Mutations in a minibinder against a hypothetical protein

A tyrosine on a β-strand marks the binding site of this target, a hypothetical protein, which also presents a helix bearing hydrophobic and acidic side chains. The binder is a 94-residue miniprotein. All structures and binding effects here are computed and await experimental confirmation.

Target sequence: MKSDGYVKYVCDKCGKTAYVAAGDTEAREWFAVRRYSAGKATRIAEDVAPDIYELCSKCNASFTTFMQKDDASFEAWLKEVGQ

Starting binder sequence: GRLSARVVKRVLRFIANLQGGDTQVYVKFIPRDDDDDDIEEIYEALLEFIQRFLRSRDREEIEEAFEAFLRRLAENTDIDFTFWIVYPVDADDD

Predicted starting complex, target first:
């Protein structure tokens, strides 16, 4: 049997699943997300390591748009200087 | 006057834009009360992080600076915050 070095990707948002051969550029359509949380809800020693998620390209674009929308709202708030 | 949440968020946005390329960083604070001591500590931690980030030569050094920043905030403030680092899985970190 020849190589079966496939990597399985599962989108943590929509559940899309793909098996991508090692070295295939399709892997570049998948995104790693590292989420770091700190504060009273998390302990330093146990919570320094990130939560790790993966997203397909469609859900990554949705995530980016969502995060950019928050940035747009923050910028509008900043522009109200002198209020 | 003292630093405000507005100034802190603007500095964090500037830092997020420094990475460029296909890696993106997002930061969300969950503000508590108007505690000037927490705001000042966040600002000083950000300044330290910026200096380390600007000196960093690879992703590992950036991640170390970032983890040190998170540790400093968690040790010295009572704020909740979340950072996201997003990159393609086949990025050049291998």
């Amino acid at each position: 049997m020849k190589s079966d070095g496939y990597v399985k990707y599962v989108c943590d948002k929509c559940g899309k699943t793909a098996y991508v051969a090692a070295g295939d550029t399709e892997a570049r359509e998948w995104f790693a997300v590292r989420r770091y949380s700190a504060g009273k809800a998390t302990r330093i020693a146990e919570d320094v390591a990130p939560d790790i998620y993966e997203l397909c390209s469609k859900c990554n674009a949705s995530f980016t748009t969502f995060m950019q929308k928050d940035d747009a709202s923050f910028e509008a708030w900043l522009k109200e200087v002198g209020q | 006057g003292r630093l405000s949440a507005r100034v802190v968020k603007r500095v964090l946005r500037f830092i997020a834009n420094l990475q460029g390329g296909d890696t993106q960083v997002y930061v969300k604070f969950i503000p508590r009360d108007d505690d000037d001591d927490d705001i000042e500590e966040i600002y000083e931690a950000l300044l330290e992080f910026i200096q380390r980030f600007l000196r960093s030569r690879d992703r590992e050094e950036i991640e170390e600076a970032f983890e040190a920043f998170l540790r400093r905030l968690a040790e010295n403030t009572d704020i909740d915050f979340t950072f996201w680092i997003v990159y393609p899985v086949d990025a050049d970190d291998d």

Initially, the binder's third strand pairs with the target's strand through backbone hydrogen bonds to Ala32, Arg34, Tyr36 and Ala38. Its third helix covers target Tyr36, while its Tyr26 and Trp84 meet Phe63 and Met67 on the target's helix. Each candidate mutates the working design, the best binder so far, and is compared with it.

The first candidate, F81E+F83V+Y87W, scores far below the starting design. In the original binder, all three positions hydrogen-bond to the target's backbone, and Tyr87 also lies against target Ala32 and Arg34. The mutant has no reliable modelled pose, so strand pairing may be disrupted, but no single mutation can be blamed.

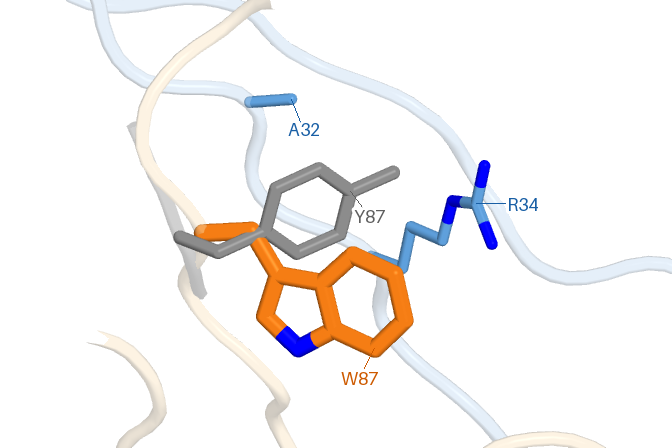
Y87W beside target Ala32 and Arg34, with the old side chain gray, the new one orange and target residues blue. Only one of the repeated predictions is pictured each time, with dashes for its possible hydrogen bonds; the text follows the consensus of the predictions, so the two can differ.

With R32D+I85E, predicted affinity is essentially unchanged. Binder position 32 makes no lasting contact in either form. Glu85 keeps the isoleucine's backbone bond to target Arg34 and its contact with Tyr36, although the pose shifts and binder Leu70 leaves that ring. The nearby arginine may make an acid tolerable here. Neither mutation is kept.

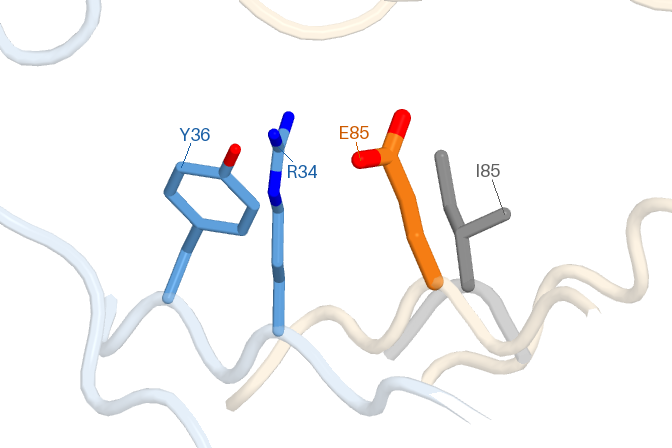
I85E with target Arg34 and Tyr36.

R71K+F81W+Y87F also scores level with the working design and is set aside. The pose shifts, binder position 71 loses a marginal contact with target Ile44, and Trp81 extends from target Ala38 to Tyr36 and Ser37. Phe87 loses the tyrosine's hydrogen bond to target Arg34 but still covers Ala32 and Arg34, suggesting that the ring matters more than its hydroxyl.

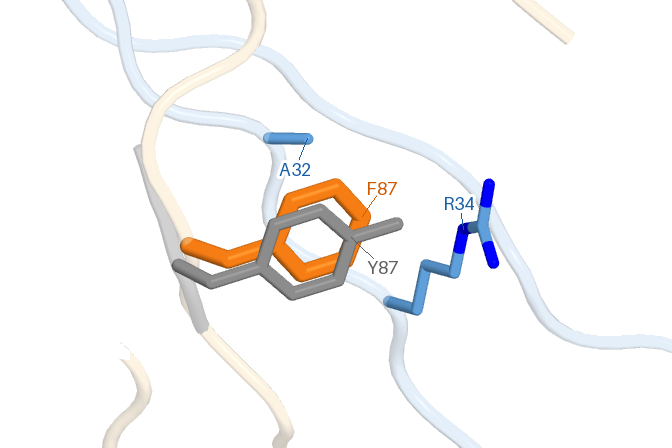
Y87F with target Ala32 and Arg34.

The modelled interface improves with F66V+L70V, which becomes the working design. Both valines, on the binder's third helix, retain contact with target Tyr36. Val70 additionally reaches target Val48, and binder Ala74 meets target Arg43. Smaller hydrophobic side chains may let the helix settle more closely around the tyrosine, though their separate contributions are unknown.

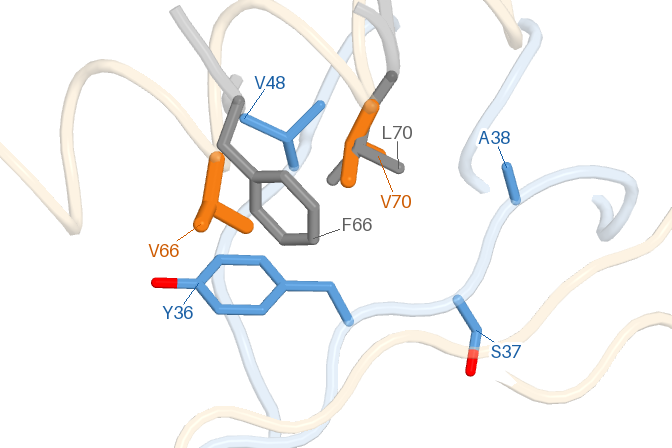
F66V and L70V near target Tyr36, Ser37, Ala38 and Val48.

I79Y+P88A underperforms in silico. The backbone of binder Ile79 hydrogen-bonds to target Arg43, whereas Tyr79 only grazes target Ala38. Ala88 still touches target Phe31 but lacks proline's rigidity, and binder Tyr26 loses a hydrogen bond to target Thr64. Either mutation could loosen an end of the paired strand.

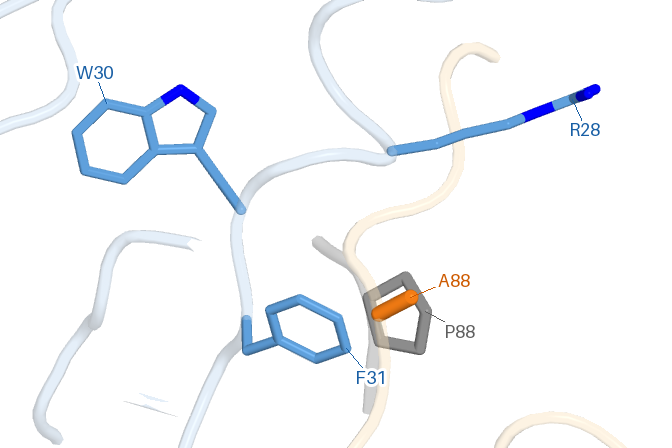
P88A near target Arg28, Trp30 and Phe31.

V86E alone is predicted to bind far worse. Val86, on the binder's paired strand, sits in a hydrophobic patch formed by target Phe31, Val33 and Phe63. Glutamate gains a hydrogen bond to target Asn60 but loses Phe31, and binder Tyr87 parts from target Arg34. The new bond probably cannot repay the cost of placing a charge among nonpolar groups.

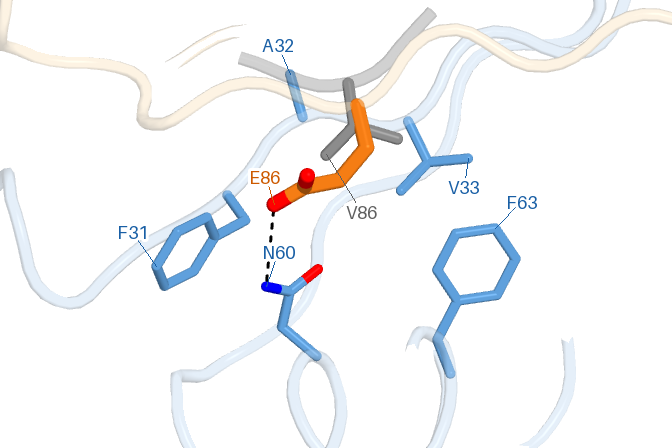
V86E among target Phe31, Ala32, Val33, Asn60 and Phe63.

E63D leaves the predicted affinity about where it was and is not adopted. The shorter acid on the binder's third helix preserves the salt bridge to target Arg34 while giving up nonpolar contact with it. Elsewhere, gains and losses appear to balance. Charge seems to matter more than length at this position.

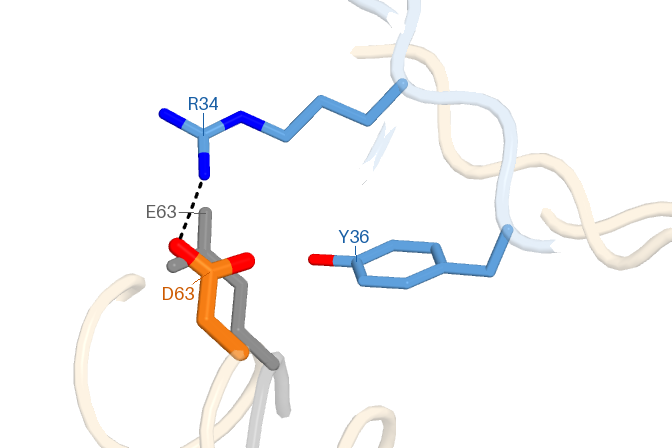
E63D with target Arg34 and Tyr36.

Predicted affinity falls with Y26N+E63R+E75R. On the binder's second strand, Tyr26 touches target Phe63 and Met67 and hydrogen-bonds to Thr64; asparagine retains only Met67. Binder Arg63 replaces the salt bridge to target Arg34 with a close approach of like charges, while Arg75 merely brushes target Arg43. Lost aromatic packing and charge repulsion are both plausible causes.

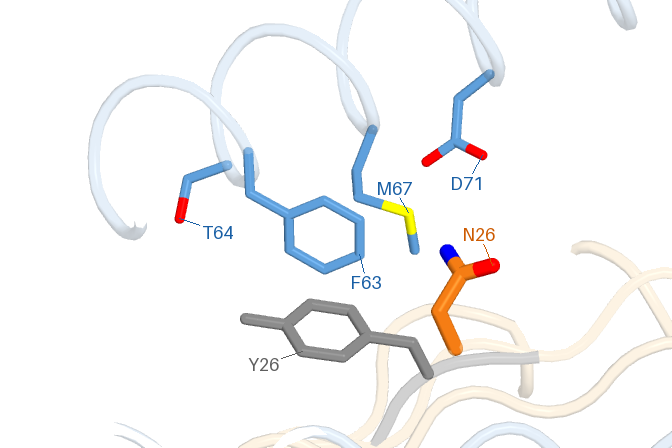
Y26N near target Phe63, Thr64, Met67 and Asp71.

For D80I+F83W, the modelled interface deteriorates sharply. Binder loop position 80 is only marginally engaged before and after. Trp83 keeps the backbone bond to target Tyr36 and adds side-chain contact with it, but binder Tyr26, Lys28 and Trp84 lose contacts with the target's helix and adjoining residues. The indole may be too bulky, although losing the aspartate could also contribute.

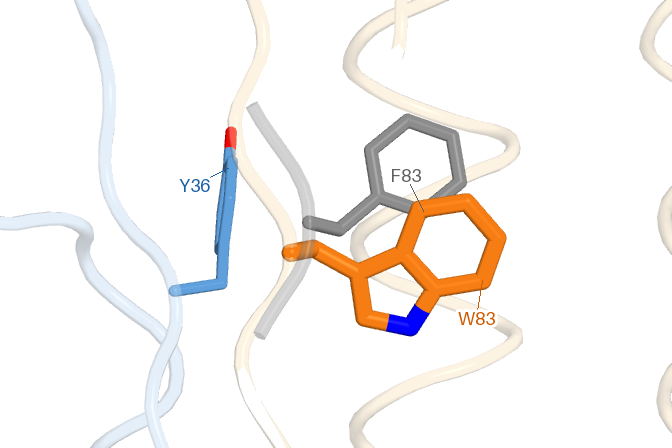
F83W beside target Tyr36.

The single mutation P88L scores far below the working design. Pro88 ends the binder's paired strand against target Phe31, and with leucine no dependable pose emerges. Together with the decline in the Ala88 candidate, this suggests that proline's compact ring or backbone constraint supplies something hydrophobicity alone does not.

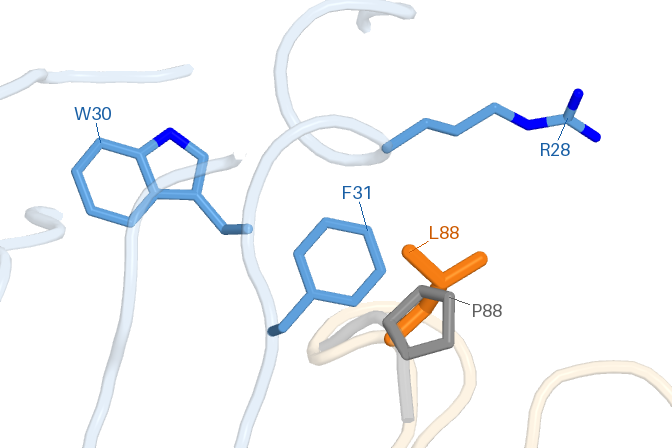
P88L near target Arg28, Trp30 and Phe31.

I15R outperforms the working design in silico and is carried forward. Neither residue at this binder loop position makes steady contact with the target. Binder Glu67 gains a hydrogen bond to target Tyr36, while binder Tyr26 loses its bond to target Thr64 and binder Lys28 leaves target Met67 and Lys69. These contacts do not explain the gain.

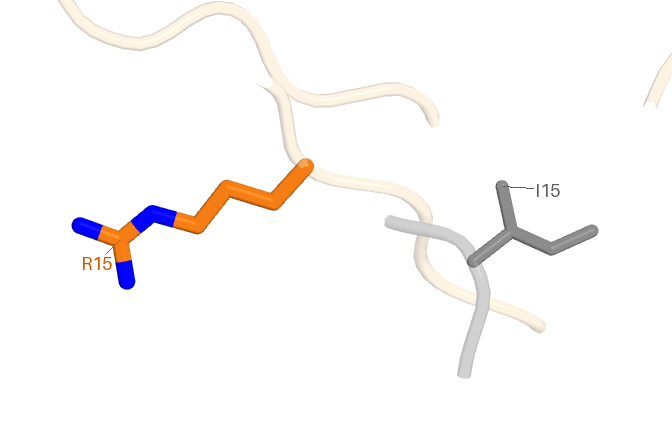
I15R, with the old binder laid onto the new pose and no target residue close enough to draw.

R32K+I85R is predicted to bind much worse. Binder position 32 remains outside the interface. Arg85 preserves the backbone bond to target Arg34 but loses the isoleucine's contact with target Tyr36, which binder Glu67 also leaves. It also places a positive charge beside target Arg34. Since glutamate was tolerated at 85, repulsion is the likely explanation.

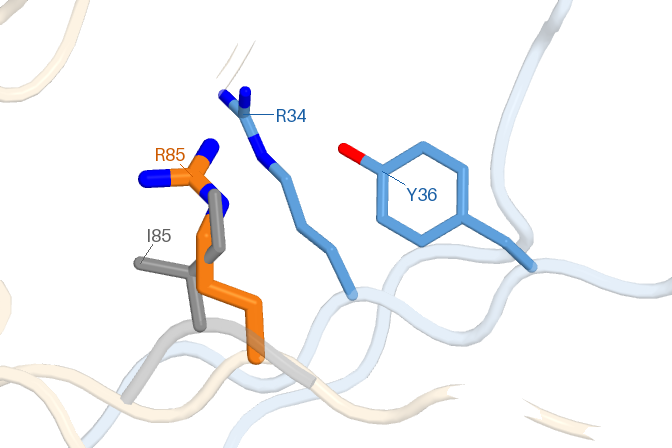
I85R with target Arg34 and Tyr36.

K9R+Y87L brings a large fall in predicted affinity. Lys9, on the binder's first helix, touches target Asp70, whereas arginine makes no stable contact. Leu87 retains the backbone bond to target Ala32 but loses the ring's packing against Ala32 and Arg34. Binder Glu67 again parts from target Tyr36.

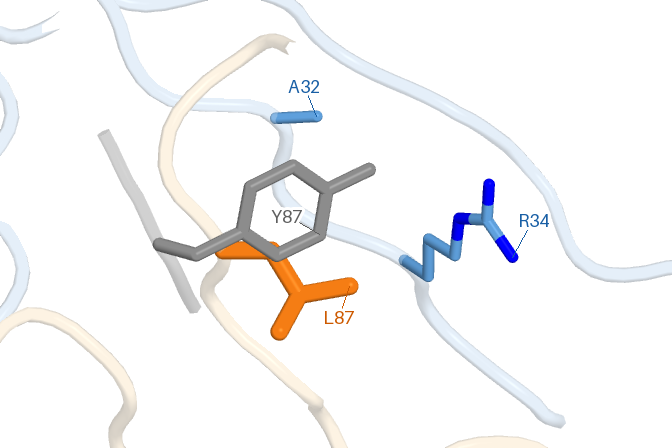
Y87L with target Ala32 and Arg34.

K9R+Y87T also scores below the working design, though less severely. Binder Arg9 again misses target Asp70, Thr87 keeps only the backbone bond to target Ala32, and binder Glu67 and Val70 leave target Tyr36. Threonine's preference for strands may explain its advantage over leucine. Both results suggest a role for the ring at 87, but the shared K9R prevents a firm attribution.

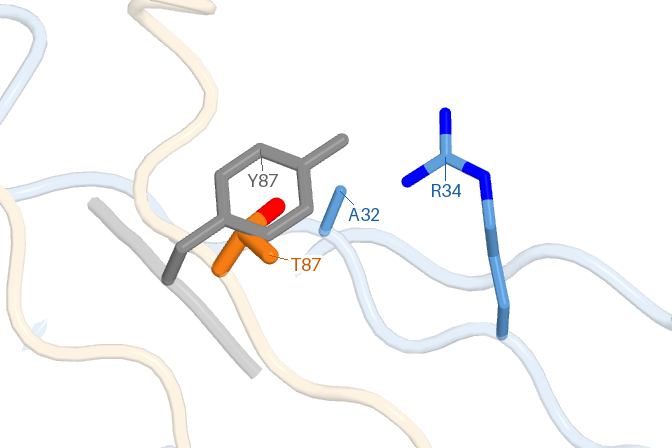
Y87T with target Ala32 and Arg34.

Predicted affinity rises with E67I+F83I, and both mutations enter the working design. Binder position 67 trades a salt bridge to target Arg34 and a hydrogen bond to Tyr36 for hydrophobic contact with Tyr36 and Val48. Ile83 keeps the backbone bond to target Tyr36 without the phenylalanine's side-chain contact, and binder Glu63 now hydrogen-bonds to that tyrosine. Together, the isoleucines may provide a better-fitting nonpolar surround for the ring.

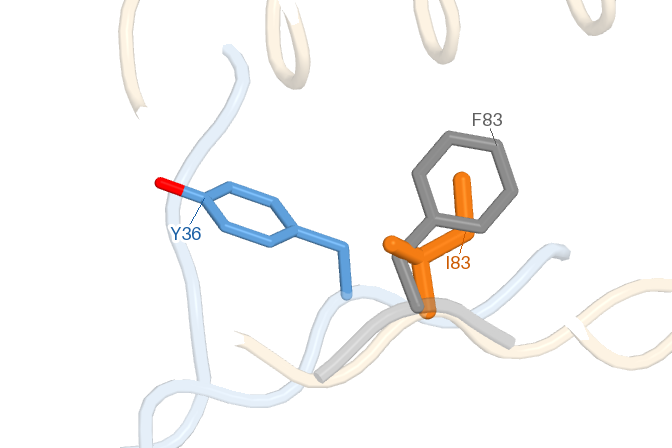
F83I beside target Tyr36.

Q24R+K28R+V89K is predicted to bind better and becomes the working design. Binder position 24 stays clear of the target. Where Lys28 only skimmed target Ala72, arginine contacts Met67 and forms salt bridges with Asp70 and Asp71; binder Arg15 now engages the same acids and target Phe74. Lys89 retains the valine's contacts with target Tyr9, Trp30, Phe31 and Ala32 and adds a salt bridge to Glu54. Charge complementarity probably helps, though no mutation is isolated.

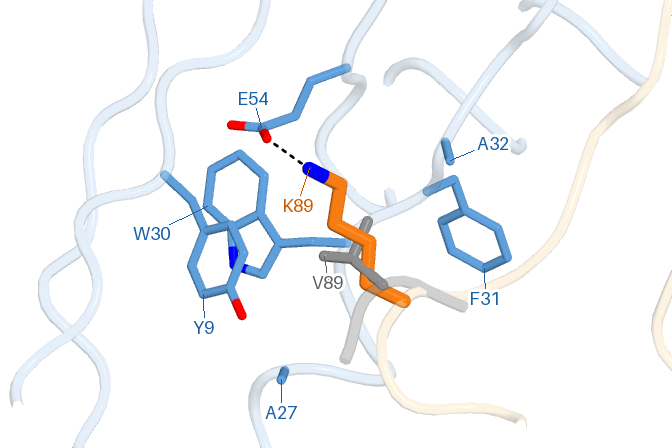
V89K among target Tyr9, Ala27, Trp30, Phe31, Ala32 and Glu54.

R28F scores about the same as the working design and is not retained. Phenylalanine loses the arginine's contacts with target Met67, Asp70 and Asp71, while binder Trp84 regains target Met67 and Phe74. The salt bridges from binder position 28 therefore appear dispensable, or are offset by this repacking.

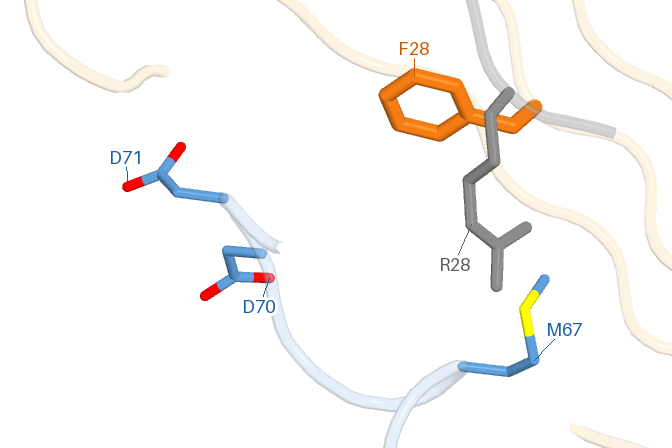
R28F near target Met67, Asp70 and Asp71.

With V66P+D90Q, the modelled interface deteriorates. Binder loop position 90 has only glancing contacts, including target Ala27, in either form. Pro66 still touches target Tyr36, but binder Glu63 loses its hydrogen bond and packing there, and binder Phe81 leaves target Ser37. Proline lacks the amide hydrogen that helices rely on and may distort this one, although D90Q cannot be excluded.

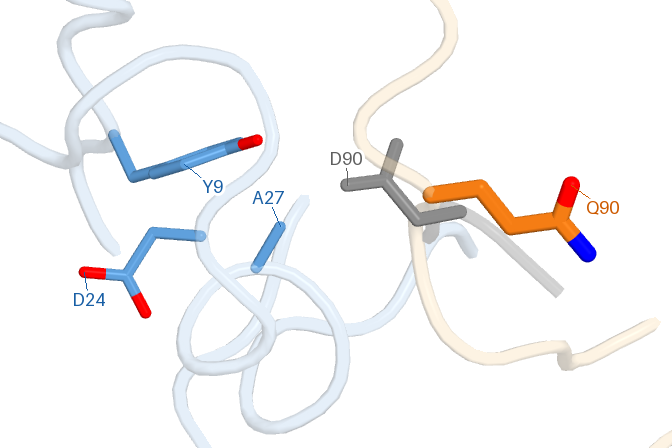
D90Q near target Tyr9, Asp24 and Ala27.

The best design overall carries I15R+Q24R+K28R+F66V+E67I+L70V+F83I+V89K. It scores far above the starting design, and its interface is predicted with confidence.

Final binder sequence: GRLSARVVKRVLRFRANLQGGDTRVYVRFIPRDDDDDDIEEIYEALLEFIQRFLRSRDREEIEEAVIAFVRRLAENTDIDFTIWIVYPKDADDD

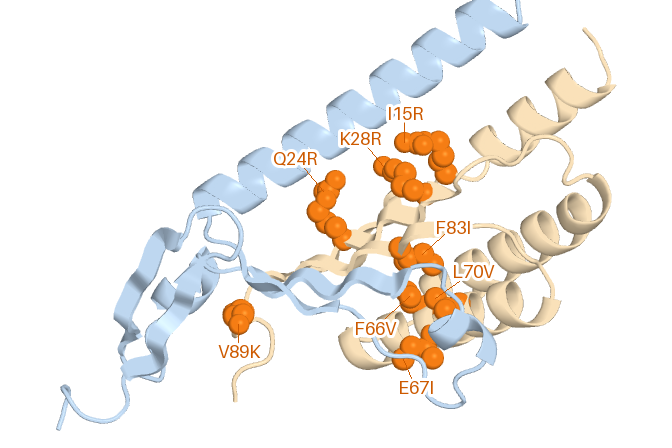
The final complex, with the target pale blue, the binder pale orange and side chains that differ from the start as orange spheres.

The predictions favor a binder that pairs with the target's strand through positions 81, 83, 85 and 87 and surrounds target Tyr36 with modest aliphatic side chains: Val66, Ile67, Val70 and Ile85, with isoleucine also at 83. They favor binder Val86 in the patch of target Phe31, Val33 and Phe63, followed by tyrosine or phenylalanine at 87 and proline at 88. Binder Tyr26 and Trp84 supply aromatic contact with the target's helix.

Around this core, the predictions favor an acid at binder position 63 for target Arg34, lysine at 89 for target Glu54, and arginine at 15 near target Asp70 and Asp71, with arginine at 28 optional. The clearest changes to avoid are glutamate at 86 and leucine at 88. Combined mutations also argue against positive charge at 63 or 85, tryptophan at 83, loss of the ring at 26 or 87, and proline within the binder's third helix.